The target is the iron-siderophore uptake ABC transporter ATP-binding protein from Vibrio.

Target sequence: MVLAQQTPIVLLDEPTTYLDLAHQIDLLELLRTLNREQGHTIVAVLHDLNQACRYADHLIAFADGEIVAQGKPNTLISSDLVKQVFGLDSVIIEDPVSHTPMIVPRGNY

Starting minibinder sequence: QNSPEIIIVIRRELKSLAEGLRMALNVAKLFENPEDRKEVLNQFLEIYKSRRIEEIKKENVSLEEFEKIIEEVEKIEEEEAQQ

Co-folded model of the target and the binder:
């Protein structure tokens, strides 16, 4: 018998709060290592949309008590979705490092 | 059954702890394995139980809304245990 017949689940709620950027990336890389090398399932709530797009295998957009949309970041993310969930006008470009969506807020531009 | 994944939730700031519990419930329902659903729910519940005490001290939480969410979660756990 091995408990690995159930994949261990690591759950983190807003774990990058209070960390500077370098430490945020260190944490996210650790979670990727736990997933890729040790087979843990990771469930995390993140505030940074671009980090979420870079690290997620499956992204869930949640608003108003419901899942609005979910899927792979490259398929899921659009300026319309970001407007719907966050009320934010944005331009979506390609992250030049990870080739995932990068959300660029318009603000008043 | 399912390959291990990195699942990330993005959302605006929660309006209440009850909304956070609804999020936890909806995320857990995505897992096909009942034990995984229970594990996800339990981990979120432990986080939000701690926040529940702190929210009461701040007097900005609808107790009625929170109780309804907890009841819904408990019903789902009972139904899954009977499968």
């Amino acid at each position: 018998m091995v408990l690995a017949q159930q994949t261990p689940i690591v759950l983190l709620d807003e774990p990058t709060t209070y960390l500077d950027l370098a430490h945020q990336i260190d944490l996210l890389e650790l979670l990727r290592t736990l997933n890729r090398e040790q087979g843990h399932t990771i469930v995390a709530v993140l505030h940074d949309l671009n980090q979420a797009c870079r690290y997620a295998d499956h992204l869930i957009a949640f608003a108003d008590g419901e899942i609005v949309a979910q899927g792979k970041p490259n398929t899921l993310i659009s300026s319309d979705l970001v407007k719907q969930v966050f009320g934010l006008d944005s331009v979506i470009i390609e992250d030049p490092v990870s080739h995932t969506p990068m959300i660029v807020p318009r603000g008043n531009y | 059954q399912n390959s291990p994944e990195i699942i990330i939730v993005i959302r605006r700031e929660l309006k209440s702890l009850a909304e956070g519990l609804r999020m936890a419930l909806n995320v857990a329902k995505l897992f096909e394995n009942p034990e995984d659903r229970k594990e996800v729910l339990n981990q979120f519940l432990e986080i939000y139980k701690s926040r529940r005490i702190e929210e009461i001290k701040k007097e900005n939480v609808s107790l009625e809304e929170f109780e309804k969410i907890i009841e819904e979660v408990e019903k789902i756990e009972e139904e899954e245990a009977q499968q």

All structures and binding effects described here were computed, and none was measured.

## Mutant 1

Predicted affinity for the binder carrying p.Arg11Tyr and p.Arg12Met went down. In the loop after the binder's strand, Arg11 had formed salt bridges with target Asp13 and Glu14, which tyrosine could not replace despite reaching target His47. Met12 still lay against target Phe86 but lost the hydrogen bond to its backbone and the contact with target Val85. The missing polar interactions probably mattered, and the starting design remained the reference.

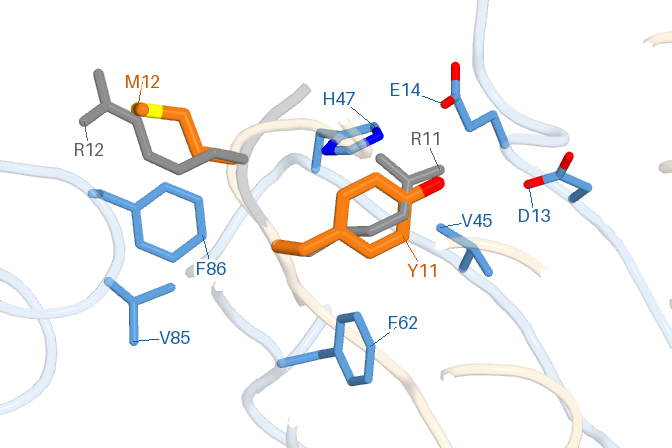
p.Arg11Tyr and p.Arg12Met, with old side chains in gray, new ones in orange, and target residues including Asp13, Glu14 and Phe86 in blue. Dashes in these pictures mark polar contacts in a single prediction; the text follows the consensus of the predictions, so the two can differ.

## Mutant 2

For p.Met23Ile with p.Asn26Ser, the computed call was no real difference. In binder helix 1, Ile23 kept target Phe62 but lost Val45, while Ser26 traded a hydrogen bond to the target Gly65 backbone for contact with Phe62. The lost contacts seemed dispensable or compensated. The reference was unchanged.

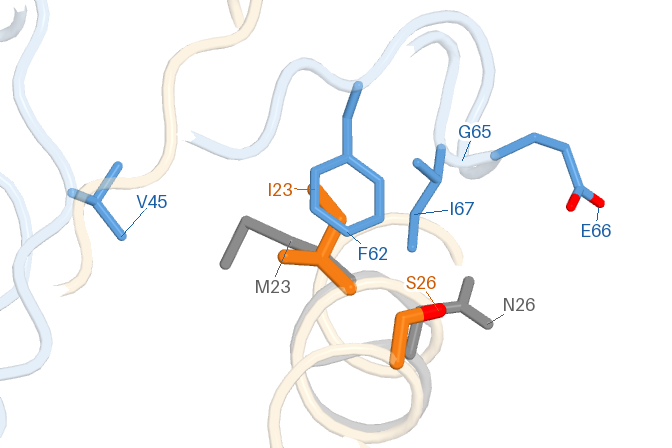
p.Met23Ile and p.Asn26Ser beside target Val45, Phe62, Gly65 and Ile67.

## Mutant 3

Engineered into the reference, p.Asn26Ala and p.Leu30Val tightened predicted binding. Both shortened side chains on binder helix 1. Ala26 kept target Ile67 but gave up the Gly65 hydrogen bond, and Val30 only grazed target Ile60, Ile67 and Gln70, where leucine had rested. These thinner contacts do not explain the gain. This mutant became the reference.

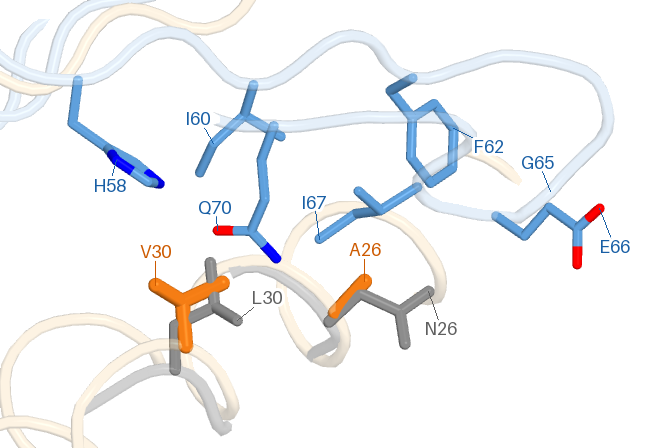
p.Asn26Ala and p.Leu30Val near target Ile60, Gly65, Ile67 and Gln70.

## Mutant 4

The prediction for p.Glu13Pro with p.Phe44Leu was a setback. In binder helix 2, Phe44 had covered target Leu11, Val43 and Val45, whereas leucine reached only Leu11. Binder Arg51 also lost its salt bridge to target Asp13. Poorer hydrophobic coverage is a plausible cause, although proline could have strained the binder loop at position 13, which had no steady target contact before or after. Neither was kept.

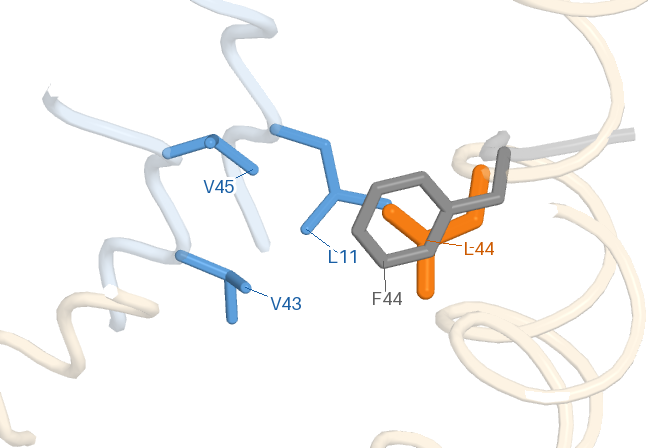
p.Phe44Leu with target Leu11, Val43 and Val45.

## Mutant 5

Under p.Val30Pro, p.Phe44Ala, p.Ile47Asn and p.Ala81Glu, modelled affinity fell sharply. Binder Ala44 left the hydrophobic patch that phenylalanine had covered, and Pro30 lost valine's light contacts while possibly distorting helix 1. Binder Asn47 still met target Asp13, and position 81 in helix 3 stayed out of the interface. Positions 44 and 30 were the likeliest causes, and the set was dropped.

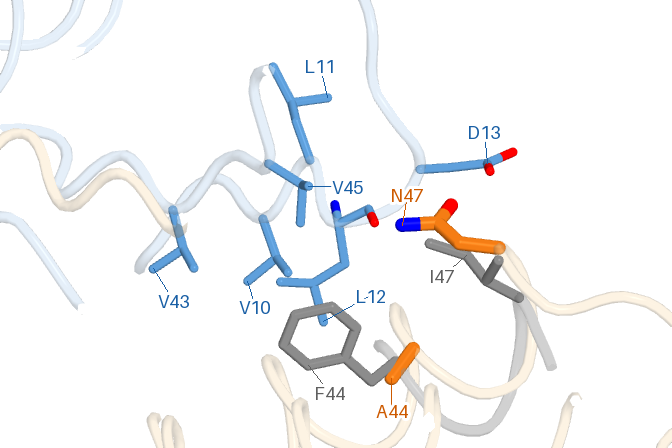
p.Phe44Ala and p.Ile47Asn near target Leu11, Asp13, Val43 and Val45.

## Mutant 6

Predicted affinity for the p.Ile10Val and p.Lys49Gly variant stayed about the same. On the binder strand, Val10 preserved the backbone hydrogen bonds to target Ile60 and Phe62 and the packing against Leu49, Leu59, Ala61 and Phe86, so a smaller branched side chain apparently sufficed. Binder position 49 made no steady contact either way. The salt bridge from binder Arg51 disappeared without evident cost. The reference stood.

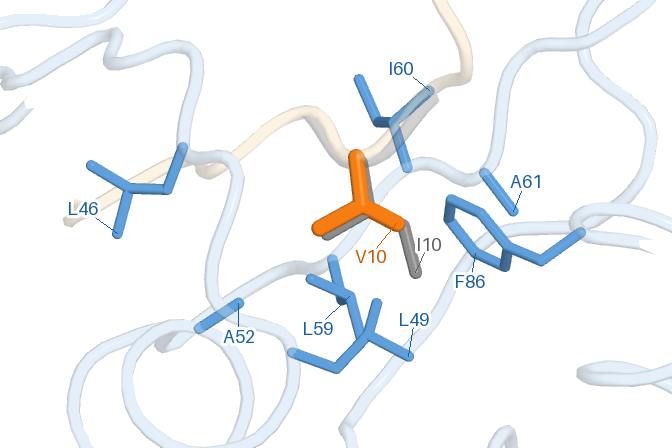
p.Ile10Val among target Leu49, Leu59, Ala61 and Phe86.

## Mutant 7

For p.Arg12Phe with p.Phe44Glu, the computed call was much worse. Binder Phe12 touched target Phe86 but could not hydrogen-bond to its backbone as arginine had. Binder Glu44 lost target Val43 and Val45 and put a charge against Leu11, probably a poor match for that nonpolar surface. Both were discarded.

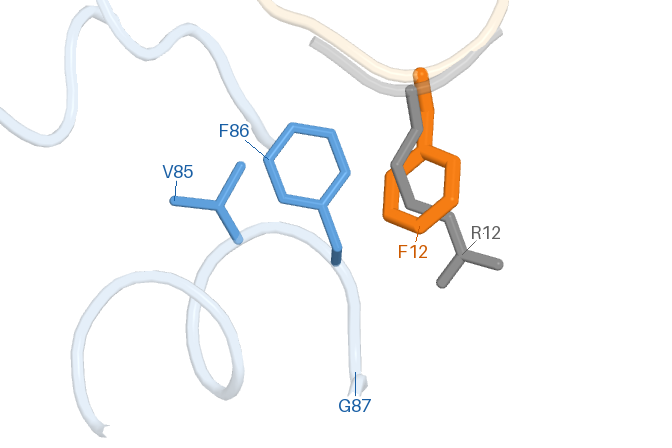
p.Arg12Phe beside target Val85, Phe86 and Gly87.

## Mutant 8

Built into the reference, p.Arg12Trp and p.Gln43Trp greatly loosened predicted binding. Each removed a hydrogen bond to the target backbone, at Phe86 and Ile9 respectively. Binder Trp12 added contact with target Ala63, and Trp43 in helix 2 spread over target Leu11, Leu12 and Asp13, while binder Phe44 lost Leu11. The extra bulk apparently could not repay those losses, and neither was retained.

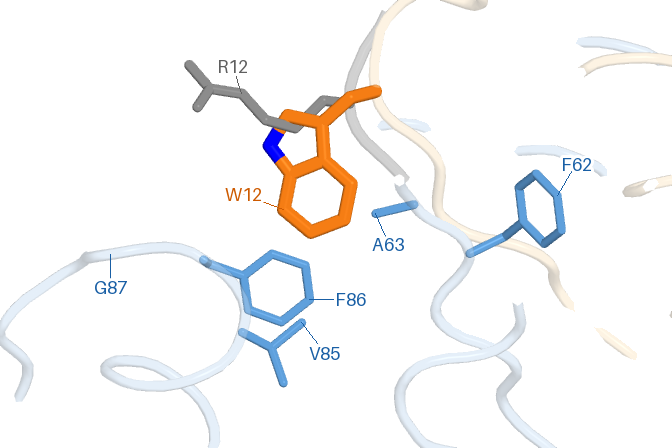
p.Arg12Trp near target Ala63, Val85 and Phe86.

## Mutant 9

Together, p.Ile10Val, p.Arg11Glu, p.Glu39Gln and p.Phe44Tyr were a large predicted setback. Binder Glu11 replaced arginine's salt bridges with a negative charge near target Glu14, probably causing repulsion, and binder Tyr44 lost target Val43 and Val45. Binder Val10 kept its contacts and Gln39 gained a hydrogen bond to the target Ile9 backbone, but the set was rejected.

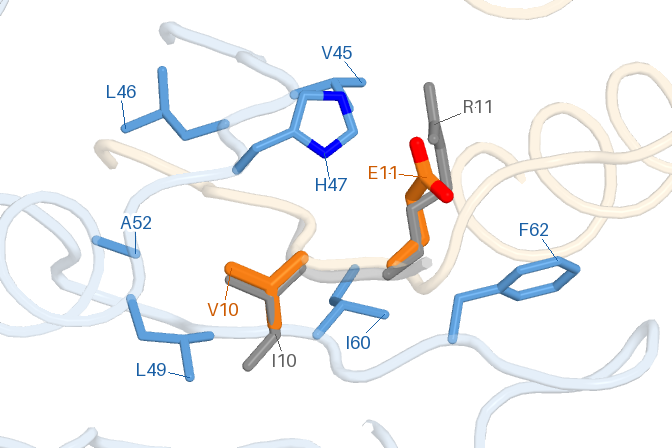
p.Ile10Val and p.Arg11Glu with target Val45, His47, Leu49 and Phe62.

## Mutant 10

Under p.Glu19Ile and p.Asp36Ile, expected affinity went down. Binder Ile19 rested on target Phe62, which glutamate had only brushed, and binder Ile36 met target Ile9 as aspartate had. Elsewhere, binder Phe44 lost target Val45 and binder Arg51 lost its salt bridge. Mutant 6 had tolerated both losses, so the contacts offer no clear explanation. The reference stayed.

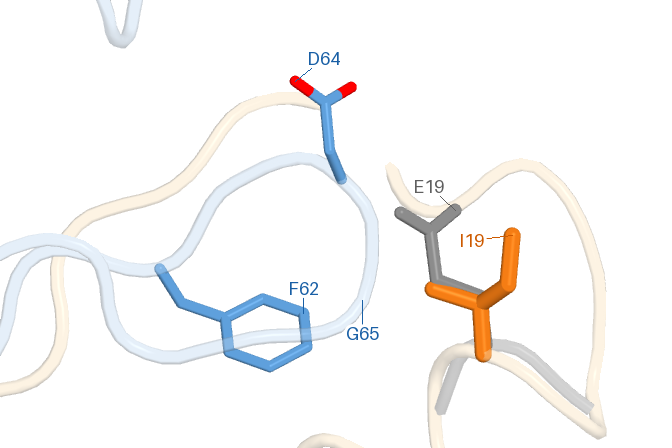
p.Glu19Ile beside target Phe62, Asp64 and Gly65.

## Mutant 11

Predicted affinity for the p.Ile10Ser and p.Val27Leu variant dropped. Binder Ser10 kept the strand's backbone hydrogen bonds but lost all packing against target Leu49, Leu59, Ala61 and Phe86. Since valine had been tolerated, this pocket probably needs a nonpolar side chain to fill it. In binder helix 1, Leu27 also sat more loosely on target Ile60. Neither was carried forward.

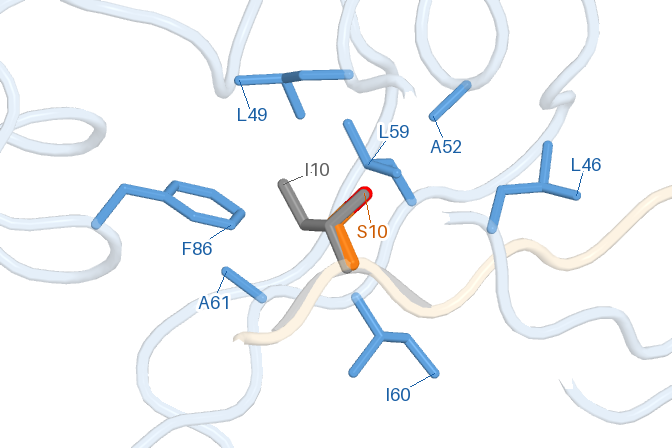
p.Ile10Ser among target Leu49, Leu59, Ala61 and Phe86.

## Mutant 12

For p.Ile8Leu, p.Arg12Met, p.Met23Ile and p.Phe31Glu, the computed call was far worse. The binder could not be placed reliably, so its new contacts are unknown. Previously, binder Ile8 had nestled among target Leu46, Ala52, Tyr55, Ala56 and Leu59, and binder Phe31 had covered target Thr41 and Val43. Altered branching or added charge might have disrupted these sites, but no single substitution can be blamed. All were dropped.

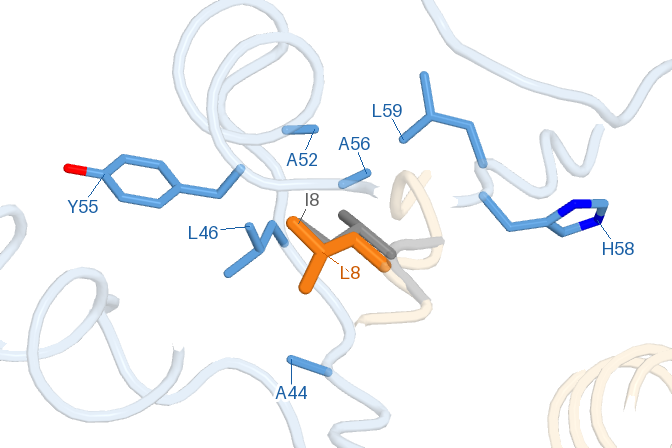
p.Ile8Leu with target Leu46, Ala52, Tyr55, Ala56 and Leu59.

## Mutant 13

Introduced into the reference, p.Arg12Tyr and p.Gln43Phe weakened modelled binding severely. Binder Tyr12 left target Val85 and Phe86 for Ala63 and hydrogen bonds with Asp64. Binder Phe43 lost the bond to the target Ile9 backbone and, as in mutant 8, binder Phe44 lost target Leu11, suggesting that an aromatic residue at 43 crowds its neighbor. The pair was not kept.

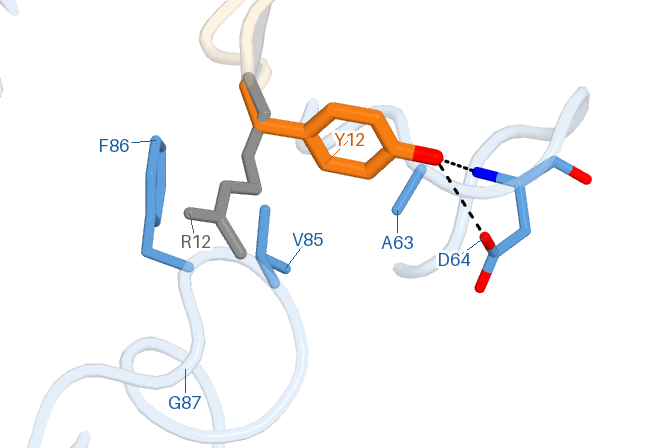
p.Arg12Tyr near target Ala63, Asp64, Val85 and Phe86.

## Mutant 14

The prediction for p.Glu5Arg, p.Val9Leu, p.Arg11Tyr and p.Val30Arg amounted to a setback. Binder Arg5 and Leu9 maintained strand pairing, the former losing target Asp57 and the latter gaining target Val43. Binder Arg30 added hydrogen bonds to target His58 and Gln70. However, binder Tyr11 again forfeited the salt bridges to target Asp13 and Glu14, which may have outweighed the gains. The reference was unchanged.

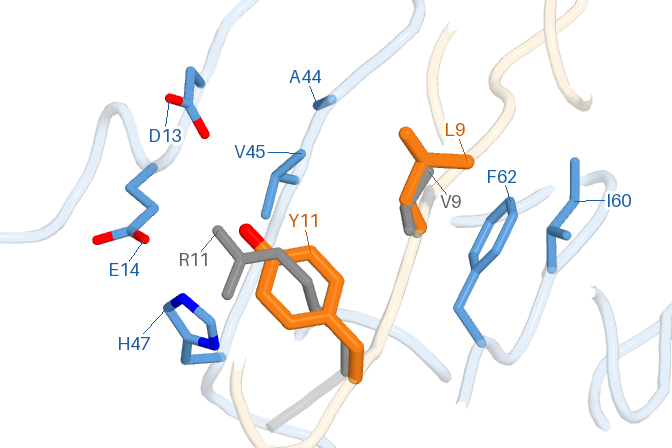
p.Val9Leu and p.Arg11Tyr with target Asp13, Glu14, Val45 and Ile60.

## Mutant 15

Under p.Gly20Arg, p.Ala26Leu, p.Asn33Ser and p.Glu39Asp, predicted affinity went up. Binder Leu26 reached target Glu66 as well as Ile67, and binder Leu14, Val30 and Phe31 settled against target Phe62, Ile60 and Ile9 respectively. Binder Arg20 and Ser33 made no steady contact, and Asp39 only skimmed target Ile9. Better packing may have helped, as might replacing a flexible glycine in helix 1, though neither effect was isolated. This mutant became the reference.

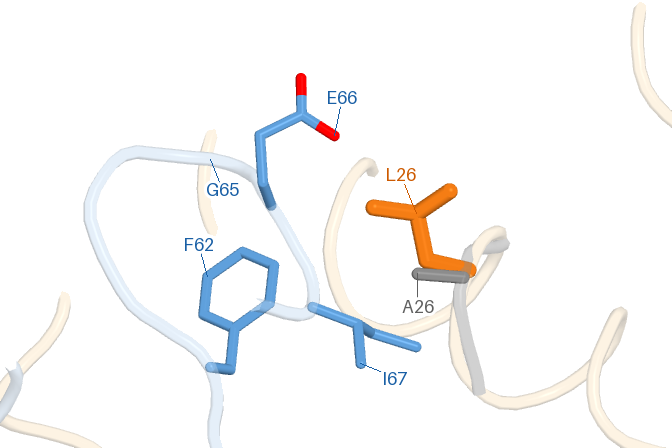
p.Ala26Leu beside target Phe62, Gly65, Glu66 and Ile67.

## Mutant 16

Predicted affinity for the variant with p.Arg22Tyr, p.Val30Ile, p.Asp39Ser and p.Phe44Tyr fell steeply. In binder helix 1, Arg22 had hydrogen-bonded to the target Gly65 backbone and formed a salt bridge with Glu66, whereas tyrosine made no lasting contact. Binder Tyr44 again lost target Val45. Contacts at binder positions 30 and 39 hardly changed, making the tyrosines the likelier causes. None was kept.

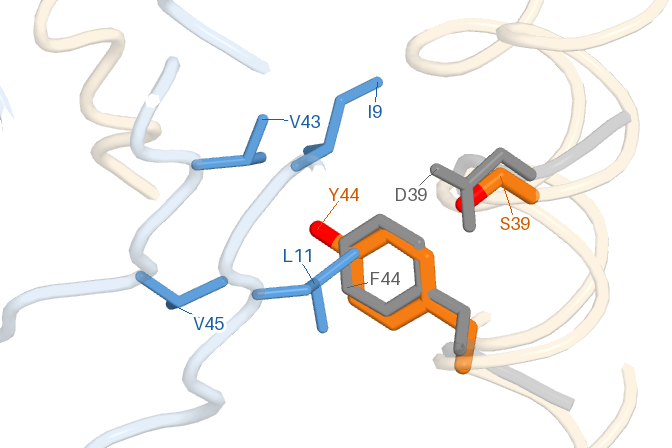
p.Asp39Ser and p.Phe44Tyr near target Ile9, Leu11, Val43 and Val45.

## Mutant 17

For p.Arg11Leu, p.Glu19Lys, p.Glu35His and p.Gln43Leu, the computed call was much worse. Binder Leu11 lost the salt bridges to target Asp13 and Glu14, and binder Leu43 lost the hydrogen bond to target Ile9. Binder Lys19 and His35 made little or no contact. Binder Arg20 took over the acidic pair without rescuing the result, so the placement of the charge may matter. The reference stood.

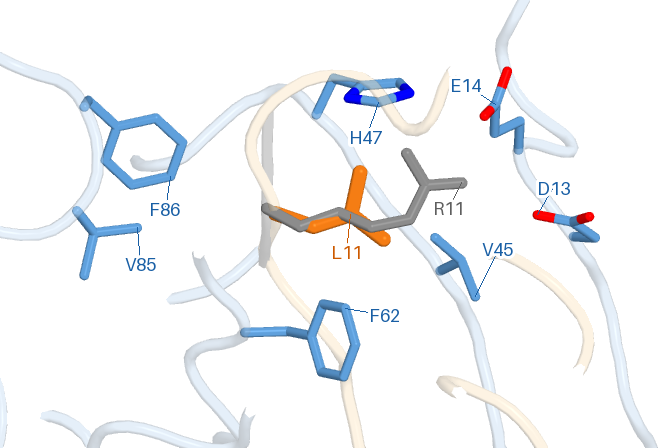
p.Arg11Leu with target Asp13, Glu14, Val45, His47 and Phe62.

## What the predictions favor

The best design was mutant 15, predicted to bind far better than the start. It carried p.Gly20Arg, p.Asn26Leu, p.Leu30Val, p.Asn33Ser and p.Glu39Asp.

Final sequence: QNSPEIIIVIRRELKSLAERLRMALLVAKVFESPEDRKDVLNQFLEIYKSRRIEEIKKENVSLEEFEKIIEEVEKIEEEEAQQ

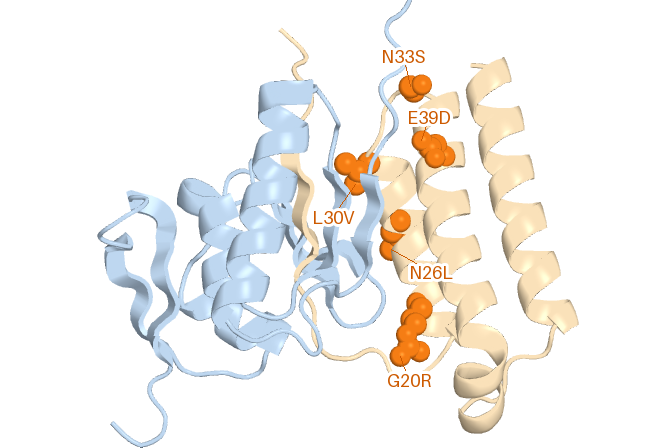
The final complex, with the target in pale blue, the binder in pale orange and side chains that differ from the start as orange spheres.

The predictions favor a binder strand, residues 5 to 10, that pairs with target strands on both sides and buries Ile6, Ile8 and an isoleucine or valine at 10. In the following loop, they favor Arg11 against target Asp13 and Glu14, and Arg12 at the target Phe86 backbone. Binder helix 1 did best with Arg22 and Leu26 near target Glu66 and a compact Val30 on target Ile60. Helix 2 did best with Gln43 bonding to the target backbone and Phe44 covering target Leu11 and Val45.

Substitutions always came in groups, so these preferences are inferences. Still, every mutant that replaced binder Arg11, Arg12, Gln43 or Phe44 fared worse. The predictions argue particularly against serine at binder position 10, acidic residues at 11 or 44, and aromatic bulk in place of the hydrogen-bonding side chains at 12 and 43.